User: What surface does this nanobody cover on its target, a helix-turn-helix domain protein from Eubacteriales?

Target: MKERIKSVRKALNLTQENFGEKLGVRKTAISKLENGENNLTEQMQKLICNEFNVNEEWLRTGNGEMFNQMDRDEELAYLMGKILASKNDFIKQTMLTFAKLDESDWDLIENLIKKIKDSTNQ

Starting nanobody: QVQLQESGGGLVQAGGSLRLSCAAAGRTDDISSMGWFRQAPGKEREFVGTMYLIDDDAYYADSVKGRFIISRDNAKNTVYLQMNSLKPEDTAVYYCAALQVNQGTLVAKKYWGQGTQVTVSS

Advisor: Numbering each chain sequentially, CDR1 and CDR2 cover the target's Ser7, Lys10, Ala11 and Asn13. CDR3 lies across a largely hydrophobic patch including Leu12, Phe67, Tyr78 and Leu79. Structures and outcomes are computed, not measured, with each effect based on a predicted interface score.

User: What happens with the nanobody's serine 32 to tyrosine, tyrosine 52 to aspartate and glutamine 103 to leucine?

Advisor: The design is far inferior by the score, with no reliable pose. Originally, Ser32 hydrogen-bonds to the target's Ala11 backbone, Tyr52 rests against Ser7, Lys10 and Ala11, and Gln103 only grazes the target. Losing the ring or crowding position 32 could be responsible.

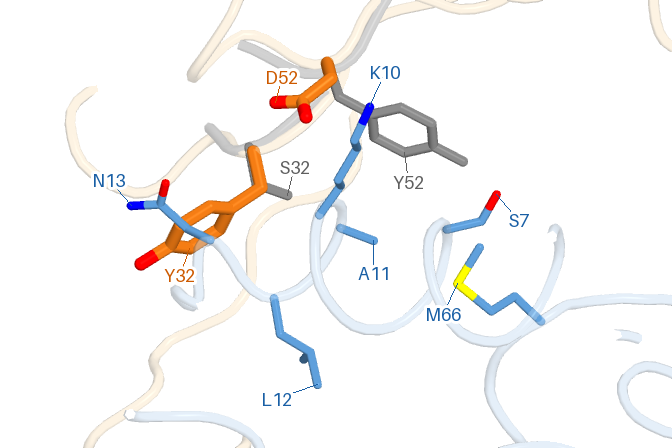
Tyrosine 52 to aspartate and serine 32 to tyrosine, overlaid on the earlier pose near target Ser7, Lys10 and Ala11, with old side chains gray, new ones orange and target residues blue. The close-ups each come from a single predicted structure, whose polar contacts are dashed; the text counts only contacts that most of the models share.

User: And valine 101 to leucine with leucine 106 to glycine?

Advisor: By the model, this is much less likely to bind, and its placement is uncertain. Val101 normally touches the target's Leu12, while Leu106 nestles against its Leu14, Lys22 and Phe52. Glycine probably leaves that hydrophobic site empty.

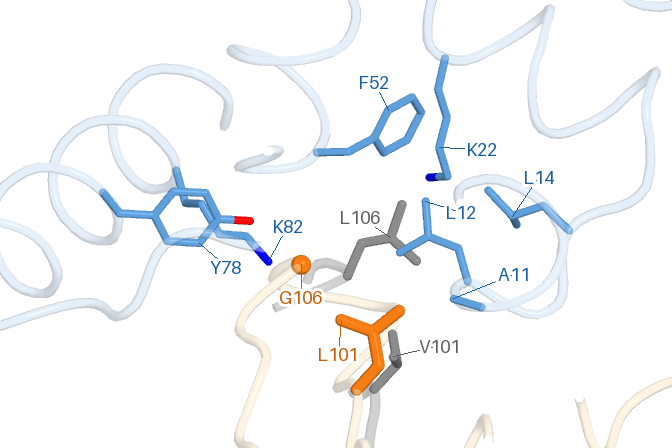
Leucine 106 to glycine and valine 101 to leucine, with target Leu12, Leu14, Lys22 and Phe52.

User: What about tyrosine 52 to glycine, leucine 99 to glycine and lysine 109 to arginine?

Advisor: It scores as far inferior, without a dependable pose. The glycines remove both Tyr52's ring and the Leu99 side chain that meets the target's Ala11 and Phe67. That plausibly matters more than the conservative swap at peripheral Lys109.

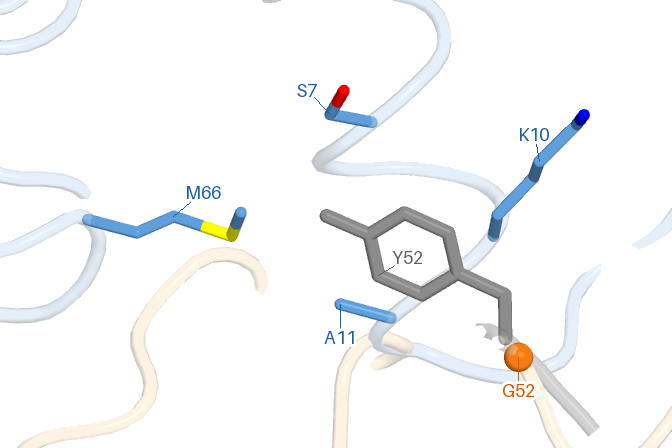
Tyrosine 52 to glycine, overlaid on the earlier pose by target Ser7, Lys10 and Ala11.

User: How do serine 32 to threonine and valine 107 to isoleucine fare?

Advisor: This design is superior by the score and becomes the current lead. Thr32 keeps the hydrogen bond to the target's Ala11. Ile107 retains valine's contacts with Tyr78 and Leu79 and also reaches Met70 and Glu75. Fuller packing may explain the gain, though the edits come together.

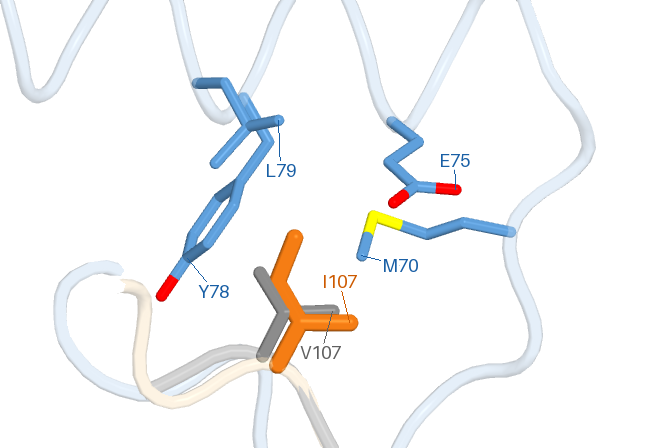
Valine 107 to isoleucine, with target Met70, Glu75, Tyr78 and Leu79.

User: Next, tyrosine 52 to phenylalanine, aspartate 55 to serine and isoleucine 107 to leucine?

Advisor: Binding is much less likely than for the current lead, by the model, and no clear pose emerges. Serine cannot form Asp55's salt bridge to the target's Lys10, one possible cause. Position 52 also loses its hydroxyl, and leucine branches differently beside the target's Tyr78.

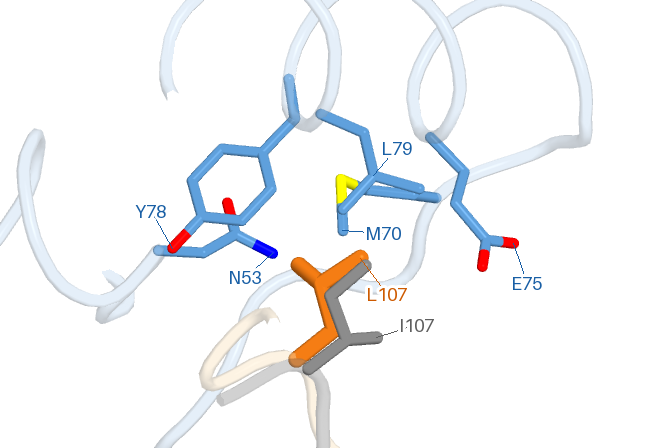
Isoleucine 107 to leucine, overlaid on the earlier pose near target Met70, Tyr78 and Leu79.

User: And leucine 53 to phenylalanine, glutamine 103 to glutamate and alanine 108 to valine?

Advisor: The score rates this superior, making it the current lead. Neither Phe53 nor Glu103 makes a lasting contact. Val108 sits against the target's Phe67 as alanine does, perhaps more snugly. Thr32 gains the target's Asn13 and Ile54 its Leu14, while Leu99 leaves Ala11. No single edit can take the credit.

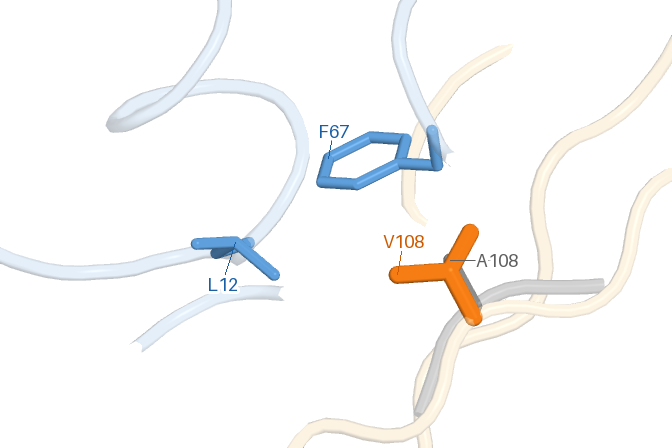
Alanine 108 to valine, with target Leu12 and Phe67.

User: What of tyrosine 52 to glutamine with aspartate 55 to glutamate?

Advisor: It is far inferior by the score, with no trustworthy pose. Glutamine replaces a flat packing surface with a flexible polar chain. Glutamate keeps the charge, but its extra length may misalign the salt bridge to the target's Lys10.

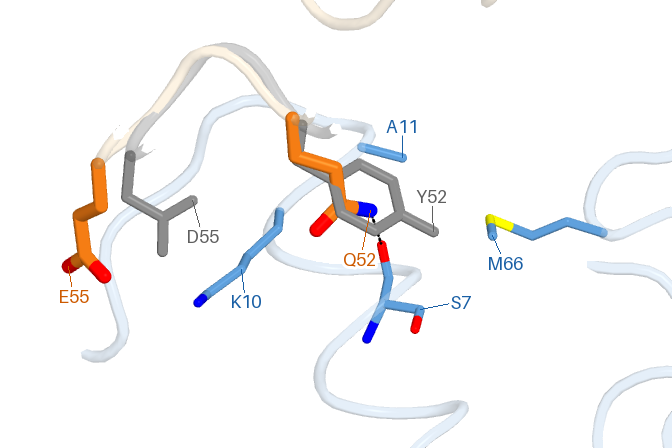
Tyrosine 52 to glutamine and aspartate 55 to glutamate, with target Ser7, Lys10 and Ala11.

User: How about aspartate 57 to glutamate, isoleucine 107 to proline and valine 108 to alanine?

Advisor: The model finds this much less likely to bind. Glu57 preserves the salt bridge to the target's Lys10, and Ala108 still touches Phe67. Pro107, however, meets only Met70, giving up Glu75, Tyr78 and Leu79. Neighboring Thr105 loses the target's Leu79, and Leu106 trades Lys22 for Tyr78, suggesting that proline distorts the loop.

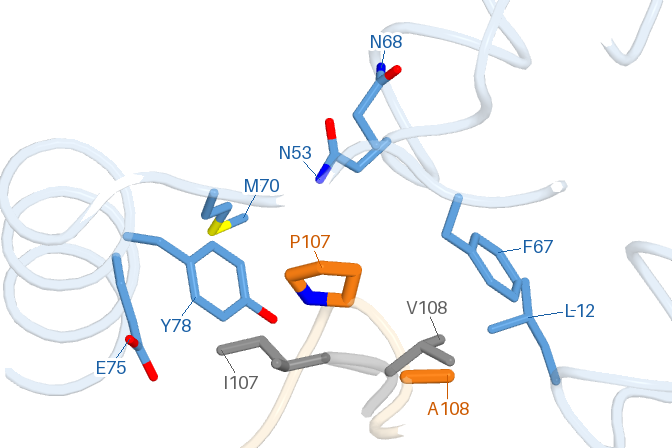
Isoleucine 107 to proline and valine 108 to alanine, with target Phe67, Met70, Glu75 and Tyr78.

User: And tyrosine 52 to asparagine, isoleucine 54 to leucine and tyrosine 59 to serine?

Advisor: By the score it is far inferior, and the pose is unresolved. In the current lead, all three positions touch the target's Lys10, Tyr59 through a hydrogen bond. Shrinking both tyrosines probably strips away support there.

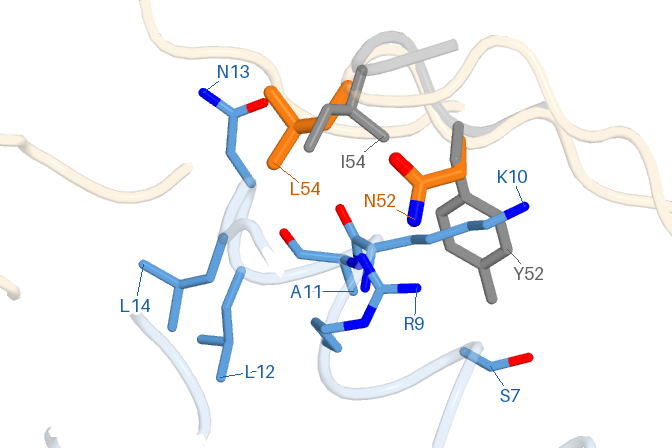
Isoleucine 54 to leucine and tyrosine 52 to asparagine, overlaid on the earlier pose near target Lys10, Asn13 and Leu14.

User: What comes of tyrosine 52 to leucine with aspartate 57 to isoleucine?

Advisor: This pair is much less likely to bind, by the model, which cannot place it reliably. Isoleucine cannot replace Asp57's salt bridge to the target's Lys10, and leucine, though hydrophobic, lacks a ring's flat face. Either could matter.

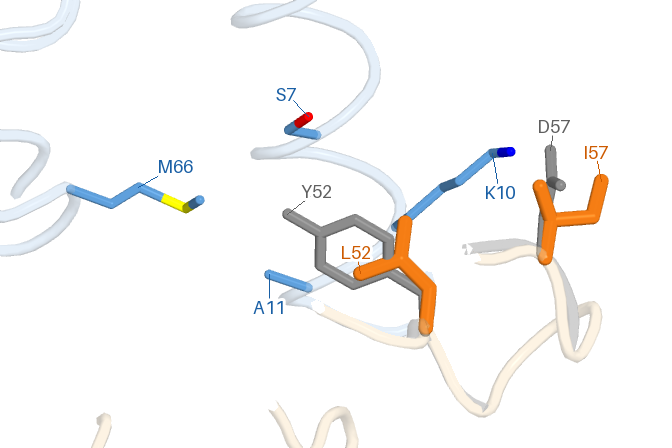
Tyrosine 52 to leucine and aspartate 57 to isoleucine, overlaid on the earlier pose near target Ser7, Lys10 and Ala11.

User: What about aspartate 55 to glycine, leucine 99 to proline and lysine 110 to glycine?

Advisor: The result is far inferior by the score, with no settled pose. The glycines remove Asp55's salt bridge to the target's Lys10 and Lys110's to its Glu65. Proline may also bend CDR3 where Leu99 meets the target's Phe67.

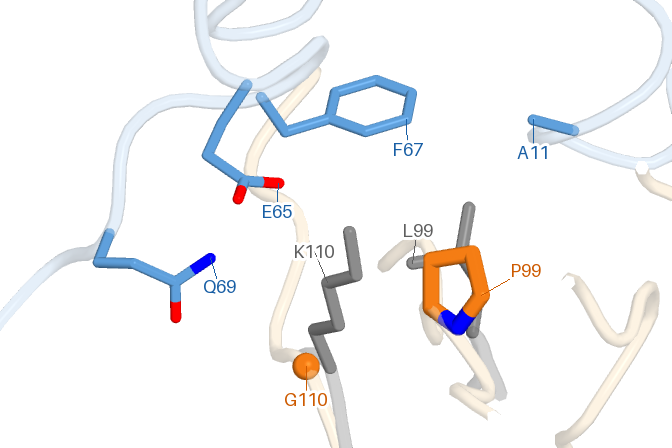
Lysine 110 to glycine and leucine 99 to proline, overlaid on the earlier pose near target Glu65 and Phe67.

User: And tyrosine 52 to proline with leucine 99 to valine?

Advisor: The model makes binding much less likely and offers no firm pose. Proline removes the aromatic face and constrains CDR2's backbone, while the shorter valine may fall short of the target's Phe67.

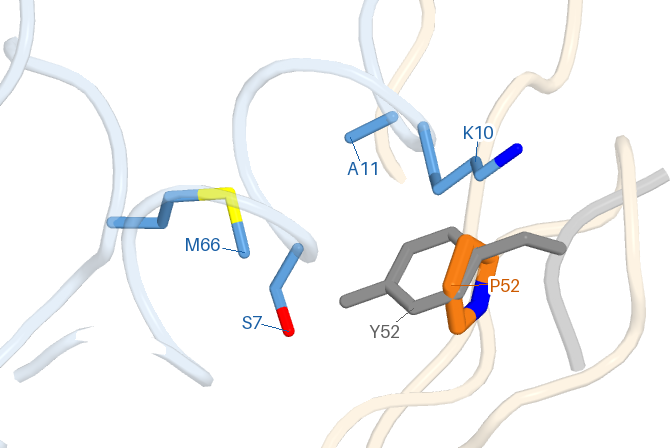
Tyrosine 52 to proline, with target Ser7, Lys10 and Ala11.

User: How do tyrosine 52 to phenylalanine, valine 101 to leucine and lysine 110 to threonine fare?

Advisor: Superior by the score, this becomes the current lead. The nanobody's Phe52 keeps the target's Ser7, Lys10 and Ala11 and adds Met66, while Leu101 stays on Leu12. Thr110 exchanges the Glu65 salt bridge for hydrogen bonds to Gln69. Elsewhere, Phe37 gains the target's Glu65, and Tyr59 gains Glu3 but loses its bond to Lys10.

The edits at 52 and 101 both appear in earlier, inferior designs, so their companions there probably cause those drops.

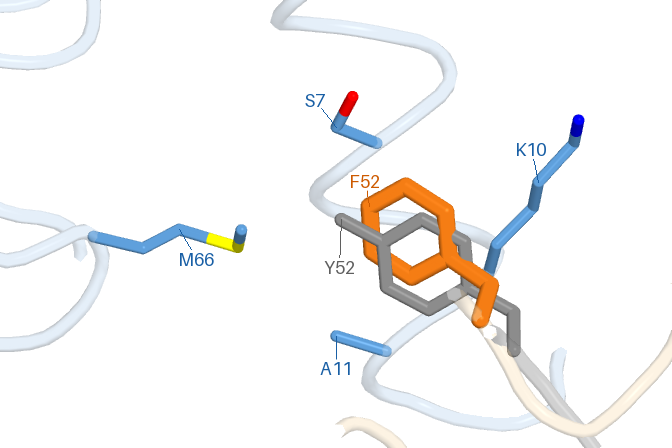
Tyrosine 52 to phenylalanine, with target Ser7, Lys10, Ala11 and Met66.

User: Next, leucine 99 to arginine, leucine 101 to tyrosine and valine 108 to tryptophan?

Advisor: It is much less likely to bind, by the model, and lacks a credible pose. In the current lead, these aliphatic residues cover the target's Leu12, Met66 and Phe67. A charge and two large rings probably fit poorly there.

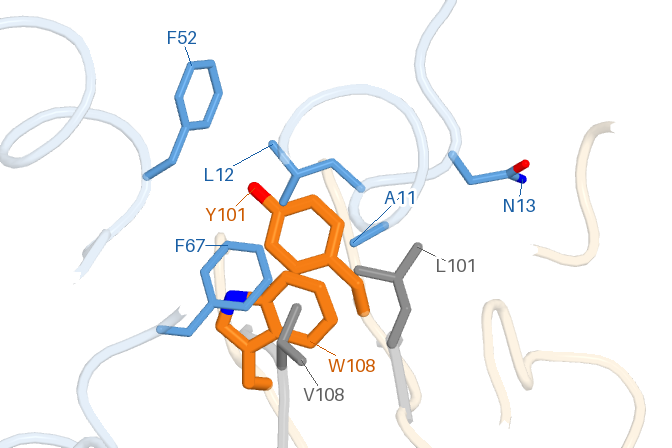
Valine 108 to tryptophan and leucine 101 to tyrosine, with target Leu12 and Phe67.

User: And threonine 50 to serine, leucine 101 to histidine and valine 108 to phenylalanine?

Advisor: The score rates it far inferior, with the pose undetermined. Thr50 only brushes the target's Met66, so crowding by the new rings near Leu12 and Phe67 seems the likelier cause.

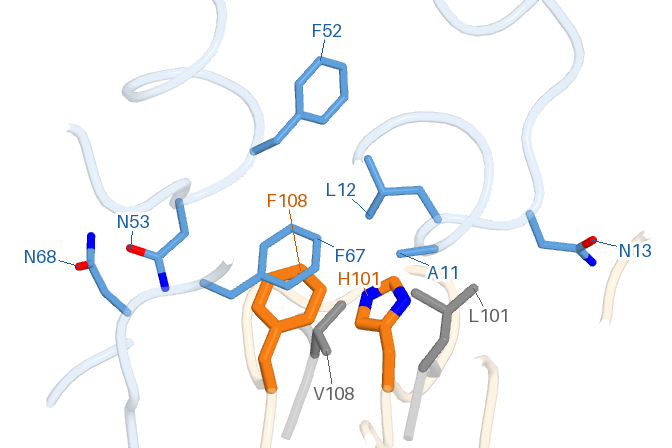
Valine 108 to phenylalanine and leucine 101 to histidine, with target Leu12 and Phe67.

User: Which design is best overall?

Advisor: The current lead, carrying Thr32, Phe52, Phe53, Leu101, Glu103, Ile107, Val108 and Thr110. It is far superior to the start by the score, with a moderately confident predicted interface.

Final nanobody: QVQLQESGGGLVQAGGSLRLSCAAAGRTDDITSMGWFRQAPGKEREFVGTMFFIDDDAYYADSVKGRFIISRDNAKNTVYLQMNSLKPEDTAVYYCAALQLNEGTLIVKTYWGQGTQVTVSS

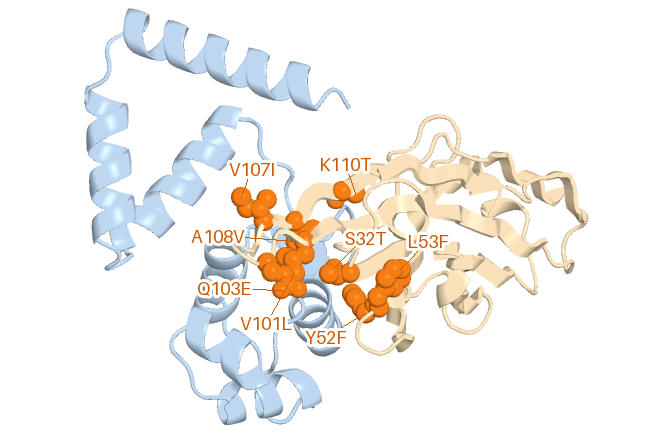
The whole final complex, with the target pale blue, the nanobody pale orange and changed side chains as orange spheres.

User: What does this target want from a binder?

Advisor: The predictions favor an aromatic ring at nanobody position 52 and aspartates at 55 and 57, gathered around the target's Lys10. In CDR3, they favor aliphatic side chains: Leu99 and Val108 on the target's Phe67, Leu101 on its Leu12, Leu106 by its Leu14 and Phe52, and Ile107 on its Tyr78 and Leu79. Threonines at 32 and 110 suit hydrogen bonding to the target's Ala11 backbone and Gln69.

They disfavor losing that ring or those acids, glycine or proline at packing positions, and rings at 101 and 108. Because every design combines edits, each single-position preference remains an inference.